Interviewer: The target is the mitotic spindle assembly checkpoint protein MAD2A from Schistosomatidae: MSTETSSSISLKGSAELLTDYFFYALNSILYQRGIYPSASFKQNIKYDLSVLVTTDENLIKYLNVILNQVKNWLEDGSVHRLALIIKSVKTDEVLERWQFDMTTEKTDTSNSVGTKSLAQIQSEIQGVIRQIVASNTFLPVLNSSCTFELLVYADRNANVPTSWEETGPQFIVNSTEIKLRSISTTLHRVDHTVSYKRSI

The starting binder is a nanobody: QVQLVESGGGLVQAGGSLRLSCTASGRADFIHRMAWFRQAPGKEREFLATVLWFGGNTYYMDSVKGRFTISRDKGKNTVYLQMDSLKPEDTAVYYCTARLYFNPDKDYWGQGTQVTVSS

Computed backbone of the complex, before any changes:
Amino acid sequence: MSTETSSSISLKGSAELLTDYFFYALNSILYQRGIYPSASFKQNIKYDLSVLVTTDENLIKYLNVILNQVKNWLEDGSVHRLALIIKSVKTDEVLERWQFDMTTEKTDTSNSVGTKSLAQIQSEIQGVIRQIVASNTFLPVLNSSCTFELLVYADRNANVPTSWEETGPQFIVNSTEIKLRSISTTLHRVDHTVSYKRSI
Amino acid sequence: QVQLVESGGGLVQAGGSLRLSCTASGRADFIHRMAWFRQAPGKEREFLATVLWFGGNTYYMDSVKGRFTISRDKGKNTVYLQMDSLKPEDTAVYYCTARLYFNPDKDYWGQGTQVTVSS
């Protein structure tokens, strides 16, 4: 994963790379924000970082079902956003939103030489994962039991699995928004935003 | 569709215990949480307790905290309500509910099971 190459990344390769990243990013958020007990996570090495991954086989299966569909939609350009919503179990109130905004990147019109090495892409991934790992330093403490939901925003005509249901908007009242670093594979760009409810 | 079937209700003397079960079947993939409610005659439906399917975190209303215990068996898609130190005021129809990750705005409901606590 660390070897630099000058070869172009394929659309399938870009989608696979990003959905692999999403798996570790989502796990890191669930760990760092305390959605599940720390003892239910296991340490892995990925992107030359120590990352935490859930040991709950059903949660892994759930994440993989979502991310396999996101991968297909990245390949055909029909997905726009993946959001991890953190809610209070007691009040059902949305407290925090982690937002991954996905766009298809155009080739630069005047400069087709904009190659980006795999090492550069993975360095950008490292950067965002480090921000997630440090998130407790800039986000408010979650004082009550919380749960999460994943929302995927796709084109109206996208092939949606029959078991998936549409849901209403999930707004945070009096929110503050923090922009995190972006990732670009040259074919796809992911912009990251975390929003949270202001306590004061 | 998801089907929920409660069992374990019945008649019990005050101070006694019962264990309710509720099994989710059908298209019950990826349960988010299951919960117990009750409805006494002439009263509104009352939330009692919930368990999150991933991680197993629980939340209880104060009226039952310390006497009732919610638990789940992920392999059986089953939630339990252990009810101890039962009082006549606990007499009600007990309902199981489920919410799924892919249907976040819909709660599925069982038909209910009667619990009667005699003095």

Where do they meet?

Designer: Binder F30, F54, Y101 and F102 gather around target Y62, on a helix. Binder H32 and L52 lie against target T147, on a strand, and binder R33 and R99 form salt bridges with target D92, in a loop. Numbering is sequential along each chain, with no antibody scheme. Structures and outcomes alike come from computation, and nothing is measured. Each variant is compared with the best design so far, the template.

Interviewer: After H to Q at position 32, how does the binder compare with the template?

Designer: It is predicted to bind better, and becomes the template. In CDR1, histidine rests against target T147 and hydrogen-bonds to it, whereas glutamine only grazes target T147, F148 and E149. Binder Y59 also gains contact with target V89. A flexible polar side chain may let its neighbours settle, though the contacts give no clear explanation.

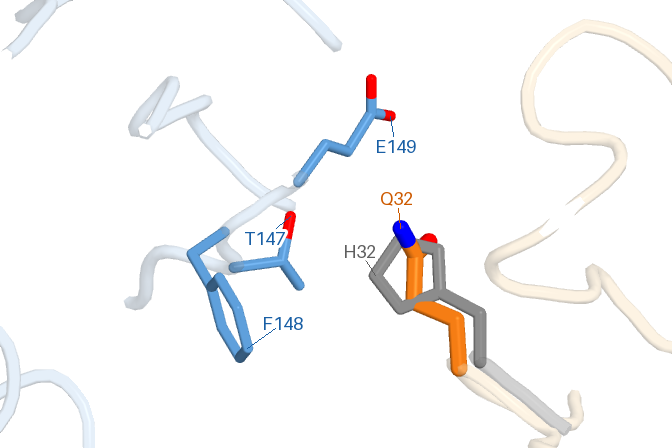
H to Q at binder position 32, with the old side chain gray, the new one orange, and target T147, F148 and E149 blue. The close-ups each come from a single predicted structure, whose polar contacts are dashed; only those that persist from model to model count as bonds in the text.

Interviewer: Would F to V at position 30 be a gain or a loss?

Designer: A large predicted loss. This CDR1 phenylalanine lies across K61, Y62 and V65 of the target helix, and with valine the binder cannot be placed reliably. Valine is probably too small to cover that surface.

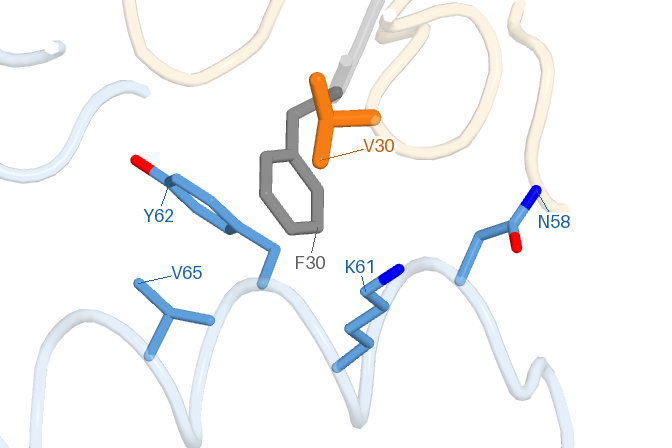
F to V at binder position 30, with target N58, K61, Y62 and V65.

Interviewer: Does F to W at position 54 weaken or strengthen the grip?

Designer: Neither: the modelled grip is essentially unchanged, so F54 stays. This CDR2 ring sits against target Y36, N58, L59 and Y62. Tryptophan keeps those and adds target D56 and F148. Meanwhile binder Q32 settles onto target T147, and binder F30 loses target V65. There seems to be room for a larger ring, but no net benefit.

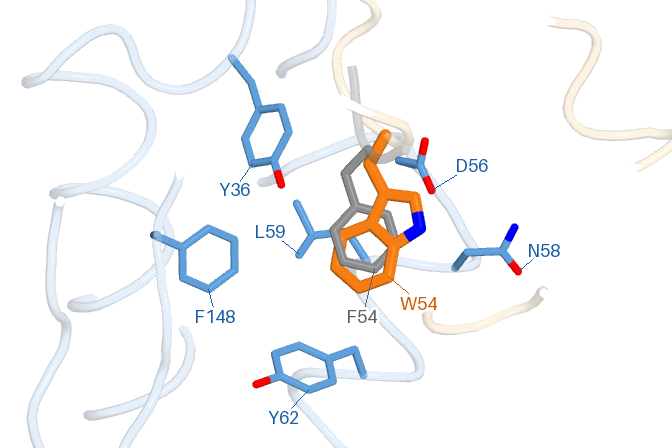
F to W at binder position 54, with target Y36, D56, N58, L59, Y62 and F148.

Interviewer: Where does F to N at position 54 rank against the template?

Designer: Below it in predicted binding. Asparagine touches target Y36 and D56 but gives up N58, L59 and Y62 on the helix. Binder D29 gains a salt bridge to target K61, and binder Q32 a hydrogen bond to the target F148 backbone. However, binder F102 loses its backbone hydrogen bond with target E165, and binder D105 approaches the similarly charged target E149. The new polar contacts apparently cannot replace the ring.

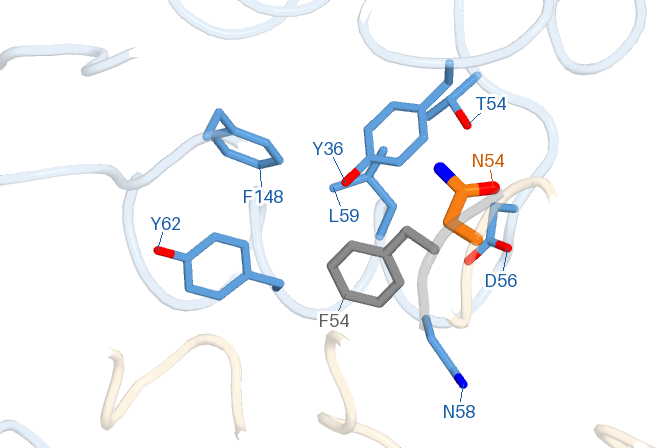
F to N at binder position 54, with target residues including Y36, D56, N58, L59 and Y62.

Interviewer: Does A to I at position 28 weaken or strengthen the association?

Designer: It strengthens the predicted association, so I28 joins Q32 in the template. Neither residue makes a consistent target contact from this CDR1 position, so the contacts don't explain it. The bulkier, branched side chain might steady the loop carrying binder F30, but that is conjecture.

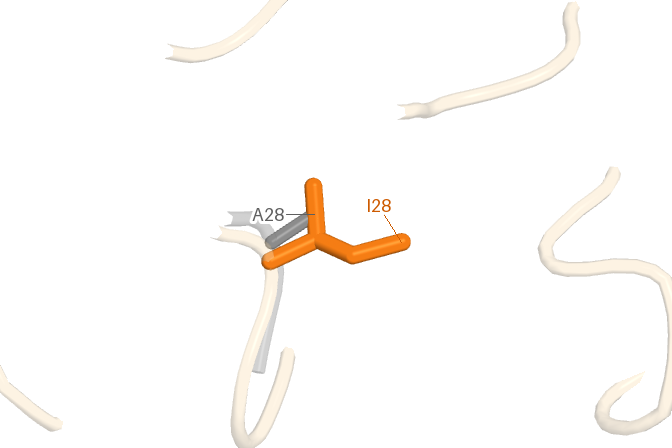
A to I at binder position 28, with no target residue near enough to be drawn.

Interviewer: With N to S at position 57, how does binding compare?

Designer: It is predicted to be comparable, and the template keeps N57. This CDR2 asparagine hydrogen-bonds to the backbone of target I35 and leans on target P37. The shorter serine loses the bond and only brushes that proline. Those contacts seem to add little, perhaps because water can satisfy the same backbone group.

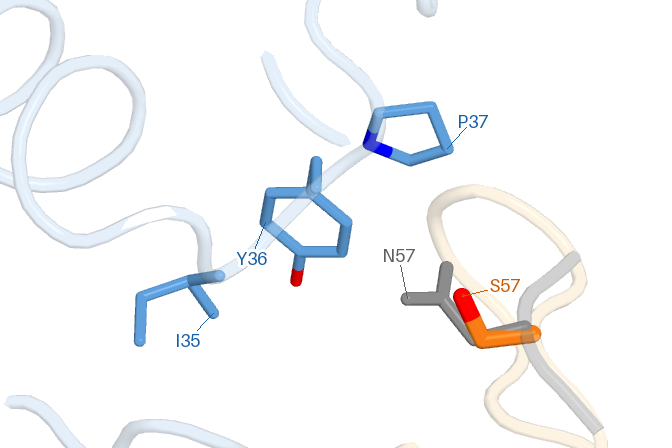
N to S at binder position 57, with target I35, Y36 and P37.

Interviewer: Is F to E at position 30 a gain or a loss?

Designer: A heavy loss in computed binding. The ring's contacts with target K61, Y62 and V65 give way to an uncertain binding arrangement. Glutamate could in principle pair with the lysine, but this patch appears to need a broad nonpolar face more than an opposite charge.

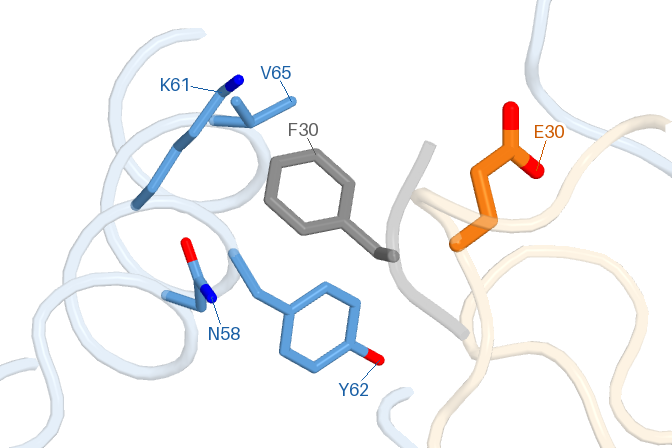
F to E at binder position 30, with target N58, K61, Y62 and V65.

Interviewer: What does F to Y at position 54 do to the grip?

Designer: The predicted grip stays about the same, so the template does too. In this template, phenylalanine contacts target Y36, D56, N58, L59 and Y62. Tyrosine retains all but Y62, while binder Q32 gains closer contact with target T147. As with tryptophan, keeping an aromatic ring seems sufficient.

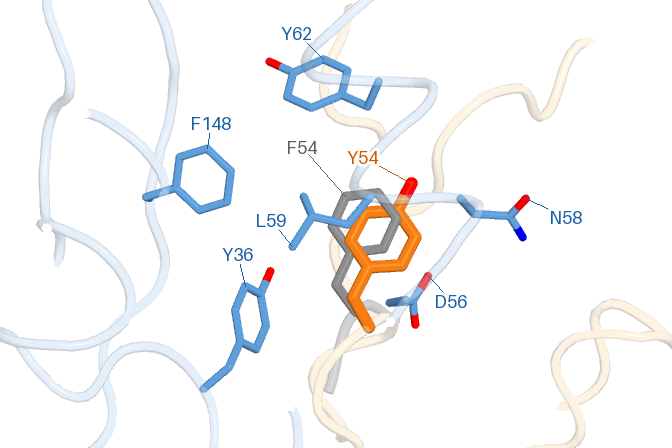
F to Y at binder position 54, with target Y36, D56, N58, L59, Y62 and F148.

Interviewer: How should F to I at position 30 be ranked?

Designer: Far below the template in predicted binding. No dependable complex emerges once the ring against target K61, Y62 and V65 is gone. Isoleucine is hydrophobic and larger than valine, yet fares badly too, which suggests that phenylalanine's flat shape and reach matter.

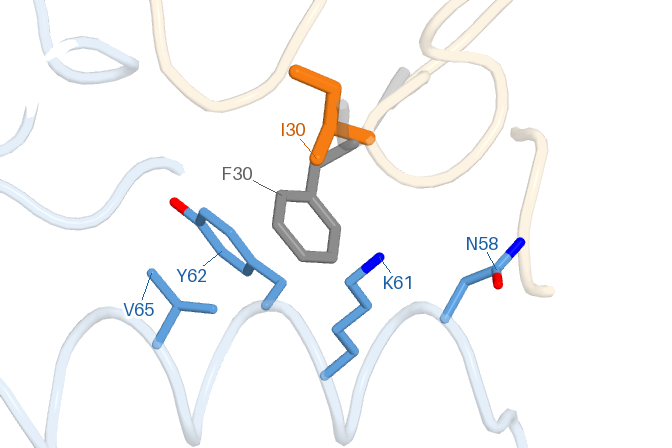
F to I at binder position 30, with target N58, K61, Y62 and V65.

Interviewer: Does P to V at position 104 strengthen or weaken the association?

Designer: It is predicted to do neither, and P104 stays. Both residues rest against target E149 from CDR3. Another small nonpolar side chain apparently does the same job, even without proline's restraint on the backbone.

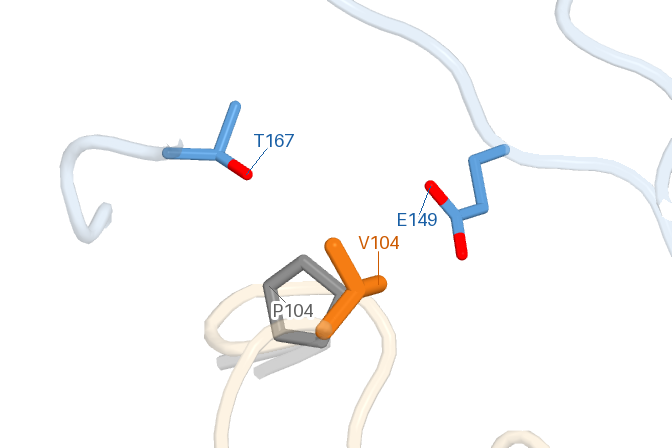
P to V at binder position 104, with target E149 and T167.

Interviewer: Following F to R at position 54, how does the binder compare?

Designer: It is expected to bind far worse. Phenylalanine nestles among target Y36, D56, N58, L59 and Y62, whereas the arginine variant has no trustworthy placement. Despite the nearby aspartate, a long charged side chain probably fits poorly where a ring meets tyrosine and leucine.

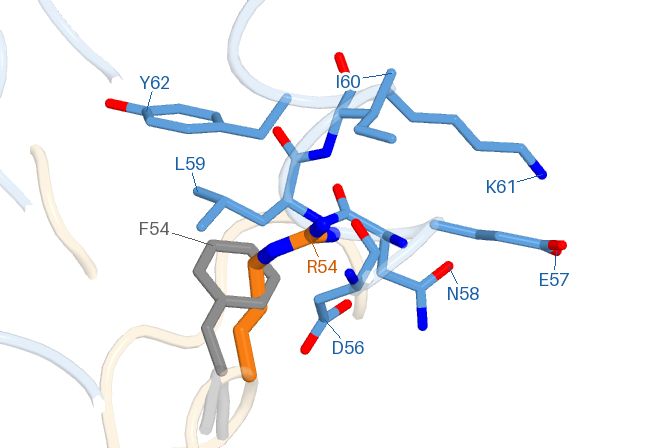
F to R at binder position 54, laid onto the earlier design's pose, with target residues including D56, N58, L59 and Y62.

Interviewer: Would Q to I at position 32 be a gain or a loss?

Designer: A large predicted loss. Glutamine only skims target T147, F148 and E149, yet with isoleucine the binder's position becomes uncertain. Such light contacts don't account for that. Histidine and glutamine are both polar and unbranched near the backbone, so either property could matter.

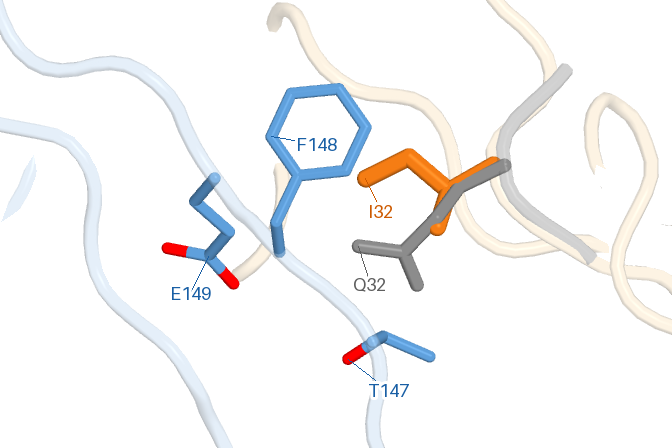
Q to I at binder position 32, laid onto the earlier design's pose, with target T147, F148 and E149.

Interviewer: Does R to I at position 33 tighten or loosen the grip?

Designer: It loosens the modelled grip greatly. In the template, this CDR1 arginine makes only glancing contact with target V89, D92 and T147, although it pairs with D92 in the starting design. The isoleucine variant finds no convincing orientation. Losing positive charge near that aspartate, or disturbing the loop, may be responsible.

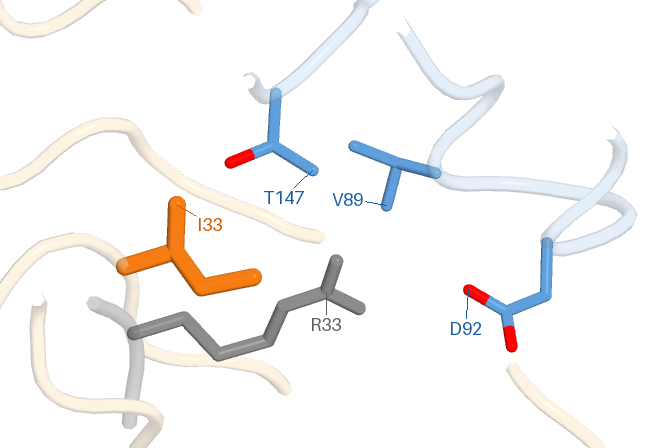
R to I at binder position 33, with target V89, D92 and T147.

Interviewer: Where does F to L at position 54 rank?

Designer: Far below the template, by prediction. Leucine keeps target Y36, N58 and L59 but loses D56 and Y62, and binder Y101 loses its hydrogen bond to target Y36. Only aromatic residues hold up at position 54, so hydrophobicity alone seems insufficient. The contacts don't settle why leucine fares worse than asparagine does.

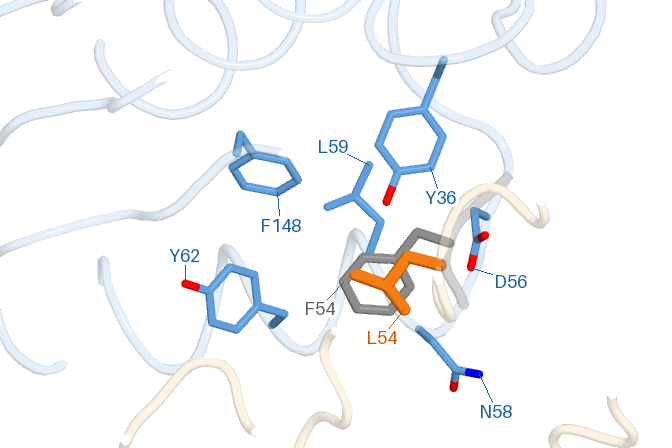
F to L at binder position 54, with target Y36, D56, N58, L59, Y62 and F148.

Interviewer: Does L to W at position 52 weaken or strengthen the association?

Designer: It weakens the predicted association, so L52 stays. Either residue contacts target V89 and T147 from CDR2. With tryptophan, however, binder P104 comes off target E149, and binder D105 no longer lies against target T147. The extra bulk may shift the binder at the expense of CDR3.

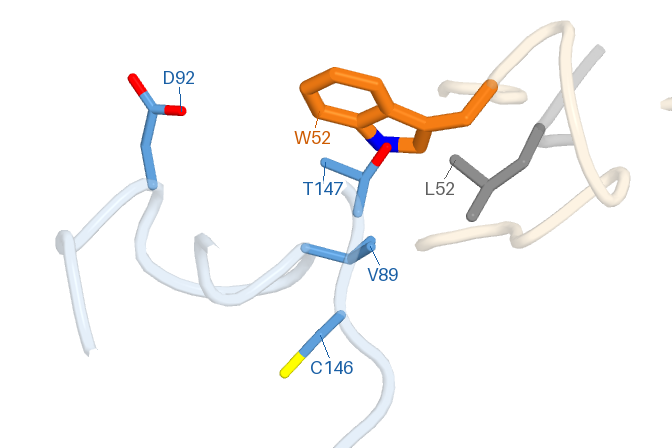
L to W at binder position 52, with target V89, D92, C146 and T147.

Interviewer: After Y to H at position 101, how does the binder compare with the template?

Designer: It is predicted to bind far better, and the swap is kept. In CDR3, histidine preserves tyrosine's contacts with target Y62 and F148 but drops the hydrogen bond to target Y36. Binder F54 now reaches target F148, and binder Q32 sits against target T147. The smaller ring may let these neighbours close in, and the lost bond appears dispensable.

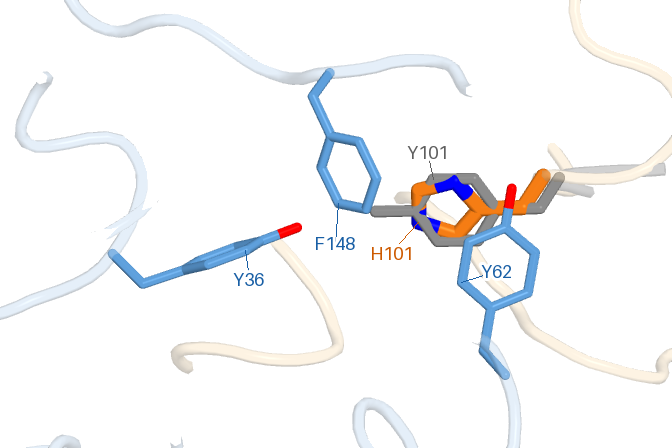
Y to H at binder position 101, with target Y36, Y62 and F148.

Interviewer: Which design is best overall?

Designer: The one with A to I at position 28, H to Q at position 32 and Y to H at position 101. It is predicted to bind far better than the start, with a confidently modelled interface. Its sequence is: QVQLVESGGGLVQAGGSLRLSCTASGRIDFIQRMAWFRQAPGKEREFLATVLWFGGNTYYMDSVKGRFTISRDKGKNTVYLQMDSLKPEDTAVYYCTARLHFNPDKDYWGQGTQVTVSS

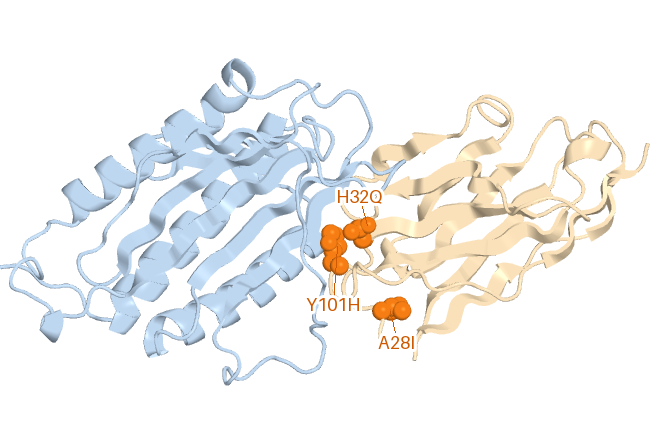
The whole final complex, with the target pale blue, the binder pale orange, and the changed side chains I28, Q32 and H101 as orange spheres.

Interviewer: What does this target want from a binder?

Designer: The predictions favor rings around target Y62: phenylalanine at binder position 30, phenylalanine, tyrosine or tryptophan at 54, and histidine over tyrosine at 101. Near target T147, they favor glutamine at binder position 32, arginine at 33 and leucine over tryptophan at 52. Isoleucine helps at 28 without steady contact, while 57 tolerates serine and 104 valine.

Binder F102 against target Y62, V65, I66 and W164 also features in the final interface, as do salt bridges from binder K74 to target D56 and binder R99 to target D92, though no swap tests them. The predictions argue against nonaromatic replacements at binder positions 30 and 54, even when a complementary charge lies nearby, against isoleucine at 32 or 33, and against extra bulk at 52.